A histidine sits just past the end of a helix in the RNA-binding S4 domain-containing protein of Fertoeibacter niger, on a surface that mixes hydrophobic and charged side chains. What does an antibody Fv need to fit around it?

Target: MRARREPVPSPRPLIRLDKWLVQARFVKTRSLAAELVDSGHVRVNGQRSAKPAQAVGPGDVLVFPQGNRIRMVRITGVALRRGSASDALALYLDLDAQVAVAEDVPPIAPPDG

Starting design: VH: QVQLVQSGAEVKKPGSSVKVSCKASGGTSKKHSTSWVRQAPGQGLEWMGWILPFLGAANYAQKFQGRVIITADESSNTAYMELNSLKSEDTAVYYCAKEGKSSDSDSDSDIRIGFAIWGQGTMVTVSS VL: DIVLTQTPLSLPVSLGDQASISCRSSQSLLFNNNFDDLHWYLQKPGQSPKLLIYKVSNRASGVPDRFSGSGSGTDFTLKISRVEAEDLGVYFCSQMVSPTLITFGAGTKLELK

The two are predicted to dock like this:
């Protein structure tokens, strides 16, 4: 079936939400990423998600906690495998200035811990 | 089915600190965030912040930045809220609360239903 | 910050009356025609708040069907078709749309005339 000869738009590559959070280095392990999503504190395009397998890809806006901050990012890429830290930065555009969020807070562990 | 039991009432002097505990028991919701909400006498409800203990992630309302520390001990299923540099306007009942899931489905992972689970409250009185 | 304004602040009633409580948001809570994260709580004297209605119109477990919620965007309403003595107390609306700050309305006290 070739109805027309437009340039094929690249199919939007999709990946599980929990996997993407690990590949972008926001969360260290898939298990922790899945727990974060299950907590209901990750939003995809404004909607709370509790499904670690939810498909996400370029153009989606994620809001989620990391450490003592709320992050807001737009996905710009997905990876087949986890890459370097610099590779992870290429996977999103940081939108944090648009989040009405509290200032930095002390780490959960005490300074001597 | 999750229950939240808080530590007892406290009387504090201005400038001191208070640490309120909130122990969770029962149910599968123990790993969800714990929020802290306070209510001054005759006043409304004011959200202070929350913690996800398994990630060590805490977030605070801007009003309390620098004065509140929310922590958790995952091994005892207990969250703590510490408020420093107490003032008389900090006199309030302090609640811990957790979001629930739909009561009709424990497999419905997409539904969060607001603060369905509340502790009994801890009165903190700040007076000279 | 998303400010929730409740009206009236005090609502005197007789038992059997219909009651209507308004919650107005300073910003739209609507996203992509999904249900808003606007919730209603009832607090009786000396008790913790109890969840009454979640996501605008869904009754929490054990809540009688005389309670109904409605609204979208900025304007939300809680109705009690026939007030009973156990319904007296303070009603709060709350939003969890903001990822950084949960806010509550100031409350509406439902009390006997």

All structures and binding outcomes here are computational estimates, and none has been measured. Binder residues are marked heavy or light and numbered sequentially along each chain. Each design is built on the baseline, the best so far, and compared with it.

## Heavy N59D and light N34R

What impact do heavy N59D and light N34R have on binding strength?

Result: Predicted strength falls sharply, and neither is kept. Heavy N59 in CDR-H2 rests against target I70, and light N34 in CDR-L1 against target Q47. The variant has no reliable pose. A charge beside isoleucine may be costly, but the arginine could equally be responsible.

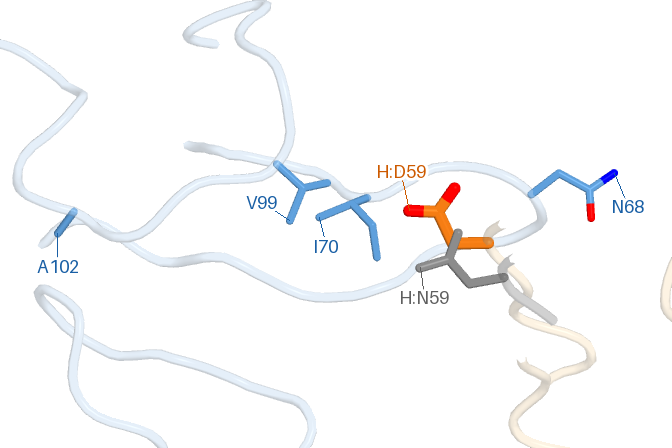
Heavy N59D near target N68 and I70, with the old side chain gray, the new one orange and target residues blue. Dashes in these pictures mark polar contacts in a single prediction; the description keeps to bonds found in a majority of the models.

## Heavy K31S

Is the heavy K31S design worse at binding than the baseline?

Result: Yes, it is predicted to be far worse, and is dropped. This CDR-H1 lysine only grazes target E35 and D38, yet with serine the complex becomes uncertain. Attraction between opposite charges may matter even without close contact.

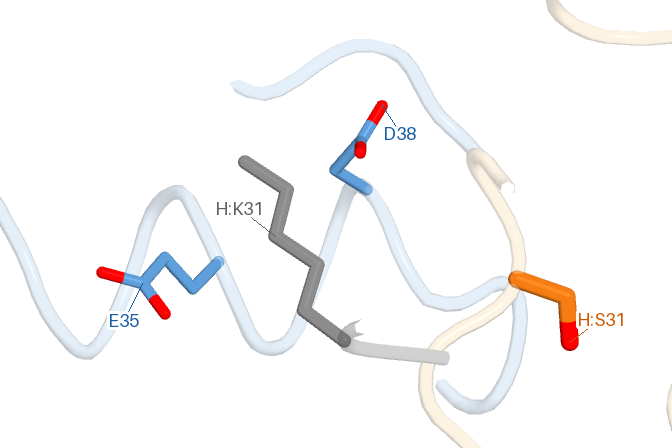
Heavy K31S, overlaid on the baseline pose, beside target E35 and D38.

## Heavy F54Y and light F31N

How do heavy F54Y and light F31N alter the interaction?

Result: The modelled interaction is greatly diminished, so the baseline stands. Heavy F54 in CDR-H2 lies against target helix residues E35 and L36, and light F31 in CDR-L1 covers target G46 and Q47. Both positions become more polar and no dependable pose emerges, but their effects cannot be separated.

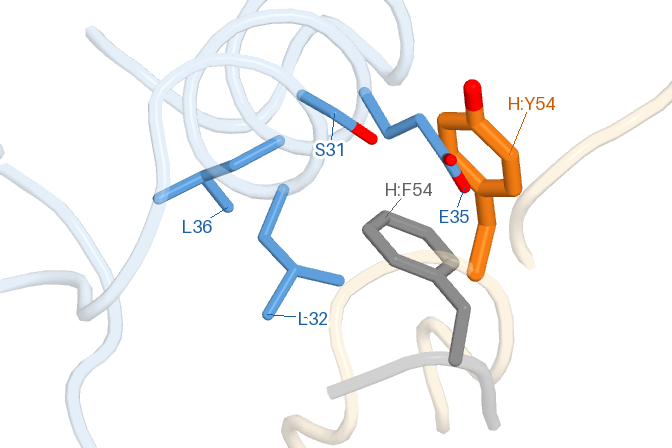
Heavy F54Y, overlaid on the baseline pose, near target L32, E35 and L36.

## Light V97T

Is light V97T harmful or helpful?

Result: Very harmful, by prediction, so valine stays. Light V97 in CDR-L3 hydrogen-bonds to target R43 through its backbone. Threonine has a similar shape and could make that bond too, yet the variant cannot be placed confidently. Perhaps valine helps position the loop.

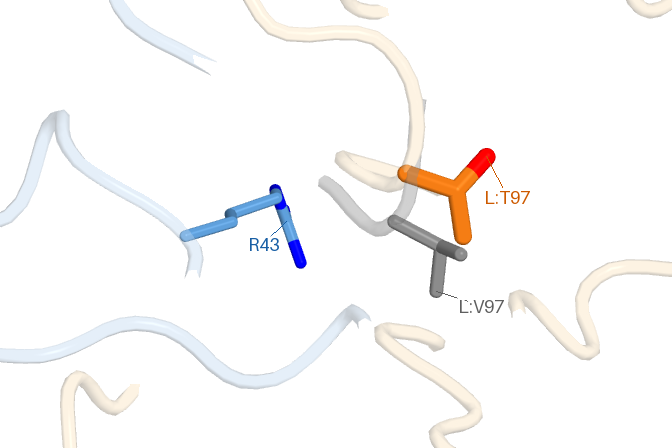
Light V97T beside target R43.

## Light F31S and light V97L

Does the design with light F31S and light V97L show enhanced affinity?

Result: No, expected affinity is much diminished, and both are discarded. Serine removes the ring lying on target G46 and Q47, while leucine enlarges the residue whose backbone meets target R43. With no trustworthy pose, either could be at fault.

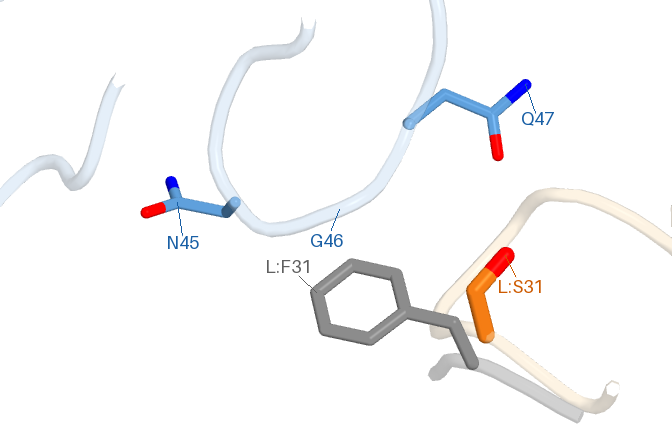
Light F31S, overlaid on the baseline pose, near target N45, G46 and Q47.

## Heavy S109N

If we swap in heavy S109N, does the binder hold on any differently?

Result: Not really; the computed hold is about the same, and the baseline stays. This CDR-H3 serine brushes target A50 and K51, whereas asparagine finds no lasting contact. Light N34 also leaves target Q47, suggesting that these contacts contribute little.

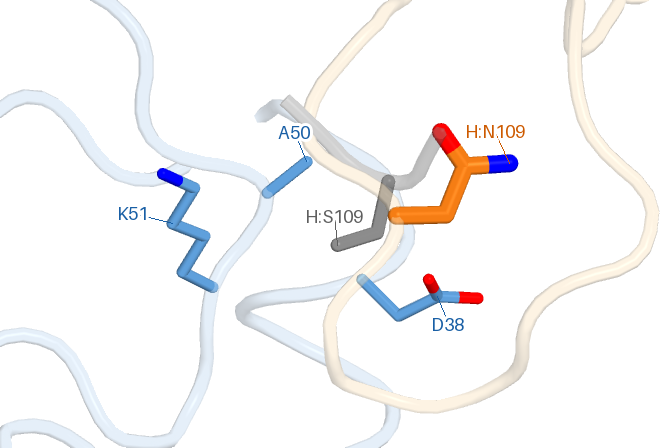
Heavy S109N near target D38, A50 and K51.

## Heavy L52M and light S98A

What do heavy L52M and light S98A do to binding strength?

Result: Predicted strength drops steeply, and neither is carried forward. Heavy L52 in CDR-H2 presses against target H41, while light S98 in CDR-L3 only skims target R43. The new pose is uncertain. The closer contact makes heavy L52M the likelier cause, though this pair cannot establish that.

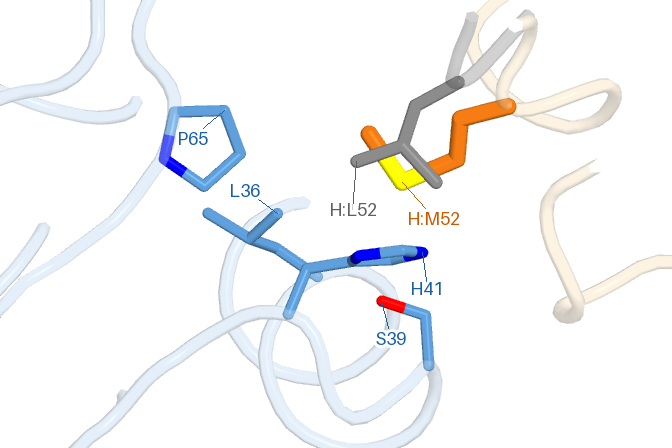
Heavy L52M among target L36, S39, H41 and P65.

## Heavy L55R and light K55G

Do heavy L55R and light K55G make binding worse?

Result: Yes, far worse as modelled, and both are dropped. Heavy L55 in CDR-H2 nestles against target L32 and L36, whereas light K55 in CDR-L2 has no regular target partner. No convincing pose remains. A charge on that hydrophobic patch is a plausible cause, although glycine could act indirectly.

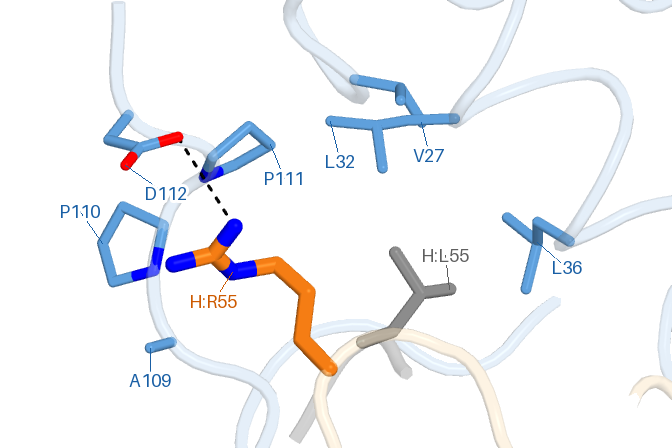
Heavy L55R near target V27, L32 and L36.

## Light D37S

How does light D37S alter the interaction?

Result: The computed interaction is much diminished, so aspartate stays. This CDR-L1 residue sits at the fringe of target R43 and R48, and the serine variant has no dependable pose. Its negative charge probably helps balance those arginines.

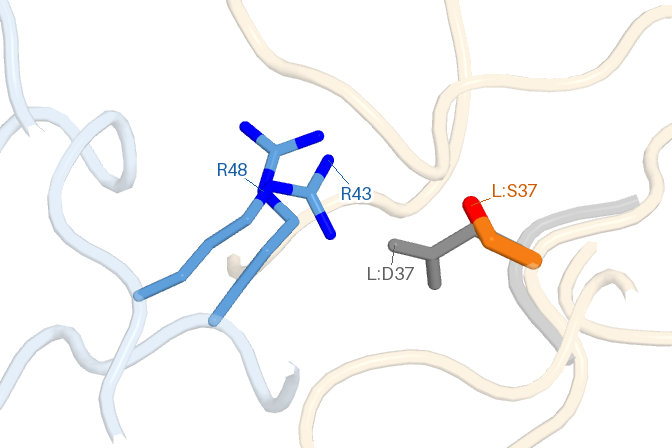
Light D37S, overlaid on the baseline pose, beside target R43 and R48.

## Heavy L52M

Is heavy L52M on its own harmful or helpful?

Result: Strongly harmful, by prediction, so leucine stays. This replacement alone is enough to leave the pose uncertain. Methionine is also hydrophobic, so the fit against target H41 seems to depend on leucine's branched shape.

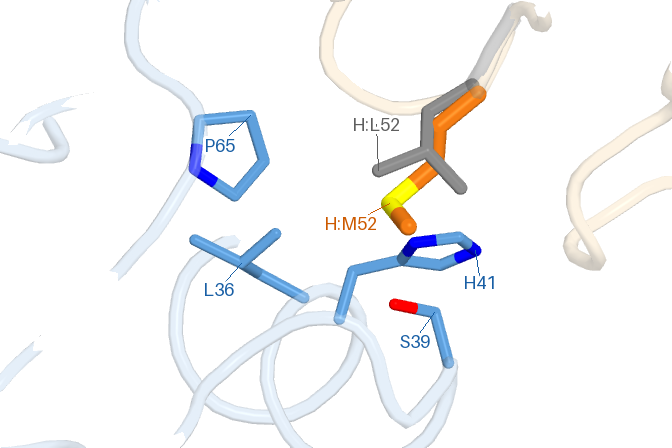
Heavy L52M, overlaid on the baseline pose, among target L36, S39, H41 and P65.

## Heavy S109D and light F31Y

Do heavy S109D and light F31Y enhance affinity over the baseline?

Result: No, expected affinity is comparable, and neither is adopted. Heavy D109 turns a glancing touch into packing and a salt bridge with target K51. Meanwhile the pose shifts, and light Y31 loses the ring's contact with target G46 and Q47. Gain and loss may cancel.

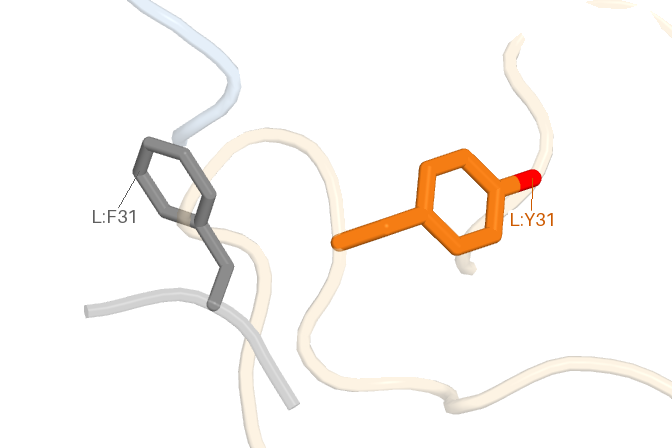
Light F31Y, with the old binder overlaid on the new pose and no target residue near enough to draw.

## Heavy A58T and heavy D110Y

If we swap in heavy A58T and heavy D110Y, does the hold change?

Result: Yes, the binder is predicted to hold on better, and this becomes the baseline. In CDR-H2, heavy A58 hardly reaches target G67 and N68, but threonine forms a backbone-to-backbone hydrogen bond with target G67. In CDR-H3, heavy D110 grazes target A50, but tyrosine hydrogen-bonds to the backbone of target D38. Light Q27 also gains a hydrogen bond to target E103. Either replacement, or both, could supply the benefit.

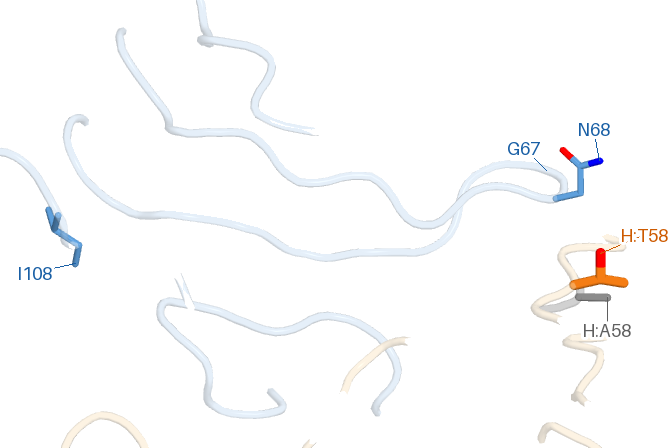
Heavy A58T beside target G67 and N68.

## Heavy R112Y

What impact does heavy R112Y have on binding strength?

Result: Predicted strength increases, and the replacement joins the baseline. This CDR-H3 arginine hydrogen-bonds to the backbone of target D38 and S39, but brings positive charge close to target R48. Tyrosine keeps those bonds and the packing against target S39 and R48, and adds target G40. Relief of repulsion is a likely explanation. Elsewhere, heavy K101 regains a salt bridge with target D38, while light Q27 loses target E103.

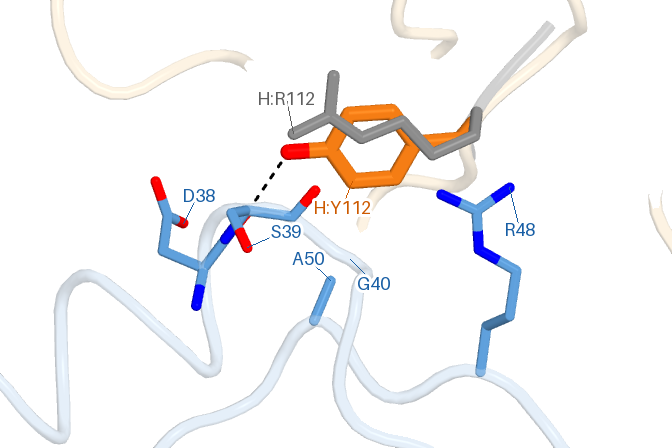
Heavy R112Y among target D38, S39, G40 and R48.

## Heavy T58R and light V97L

Is the design with heavy T58R and light V97L worse at binding than the baseline?

Result: Yes, far worse as computed, and neither is kept. Heavy R58 preserves the backbone bond to target G67, but light L97 loses its bond to target R43, only brushing that residue and target G46. Light P99 comes off target R43 and heavy W50 off target I70. A new salt bridge from light D37 to target R43 apparently cannot compensate. This points toward a disturbed CDR-L3, although light V97L is never tested alone.

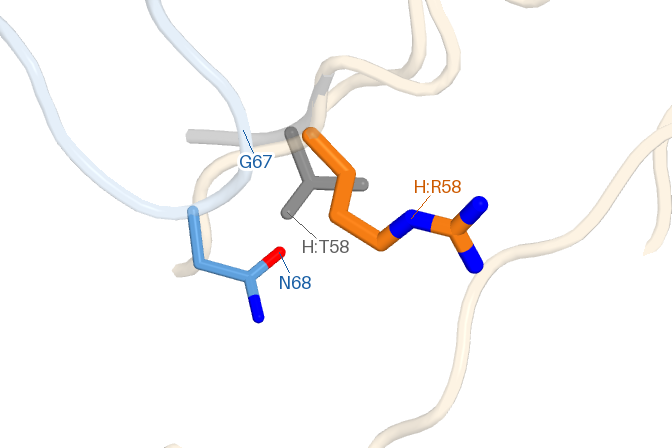
Heavy T58R beside target G67 and N68.

## What does this target want?

The best design carries heavy A58T, D110Y and R112Y. It has a confidently modelled interface and is predicted to bind far better than the start.

Final design: VH: QVQLVQSGAEVKKPGSSVKVSCKASGGTSKKHSTSWVRQAPGQGLEWMGWILPFLGATNYAQKFQGRVIITADESSNTAYMELNSLKSEDTAVYYCAKEGKSSDSDSDSYIYIGFAIWGQGTMVTVSS VL: DIVLTQTPLSLPVSLGDQASISCRSSQSLLFNNNFDDLHWYLQKPGQSPKLLIYKVSNRASGVPDRFSGSGSGTDFTLKISRVEAEDLGVYFCSQMVSPTLITFGAGTKLELK

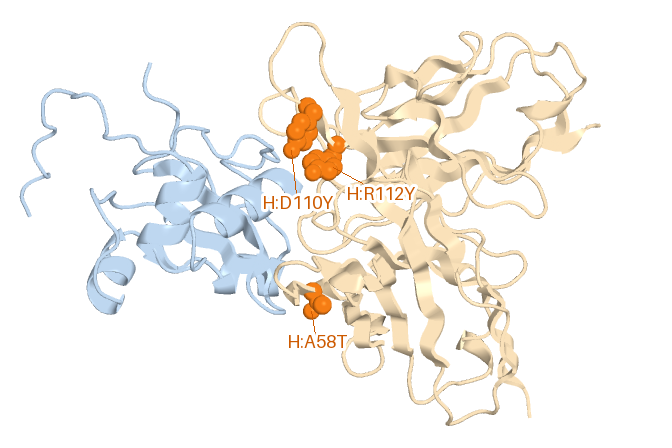
The final complex, with the target pale blue, the binder pale orange and side chains that differ from the start as orange spheres.

The predictions favor enclosing target H41 with a hydrogen-bonding heavy S33, aromatic heavy W50 and branched heavy L52, while hydrophobic heavy F54 and L55 cover the helix. They favor complementary charges: heavy K31 and K101 by target D38, heavy E99 by target R48, and light D37 near the target's arginines.

They also favor hydrogen bonds involving backbone: heavy T58 to target G67, neutral heavy Y112 to target D38 and S39, and light M96 and V97 to target R43. Heavy Y110 shows no firm contact in the final complex, so its role remains uncertain.

The predictions argue against positive charge beside target R48 and, more tentatively, on the helix leucines. They also discourage removing complementary charges that seem peripheral, and assuming that a similar side chain will do for heavy L52 or light V97.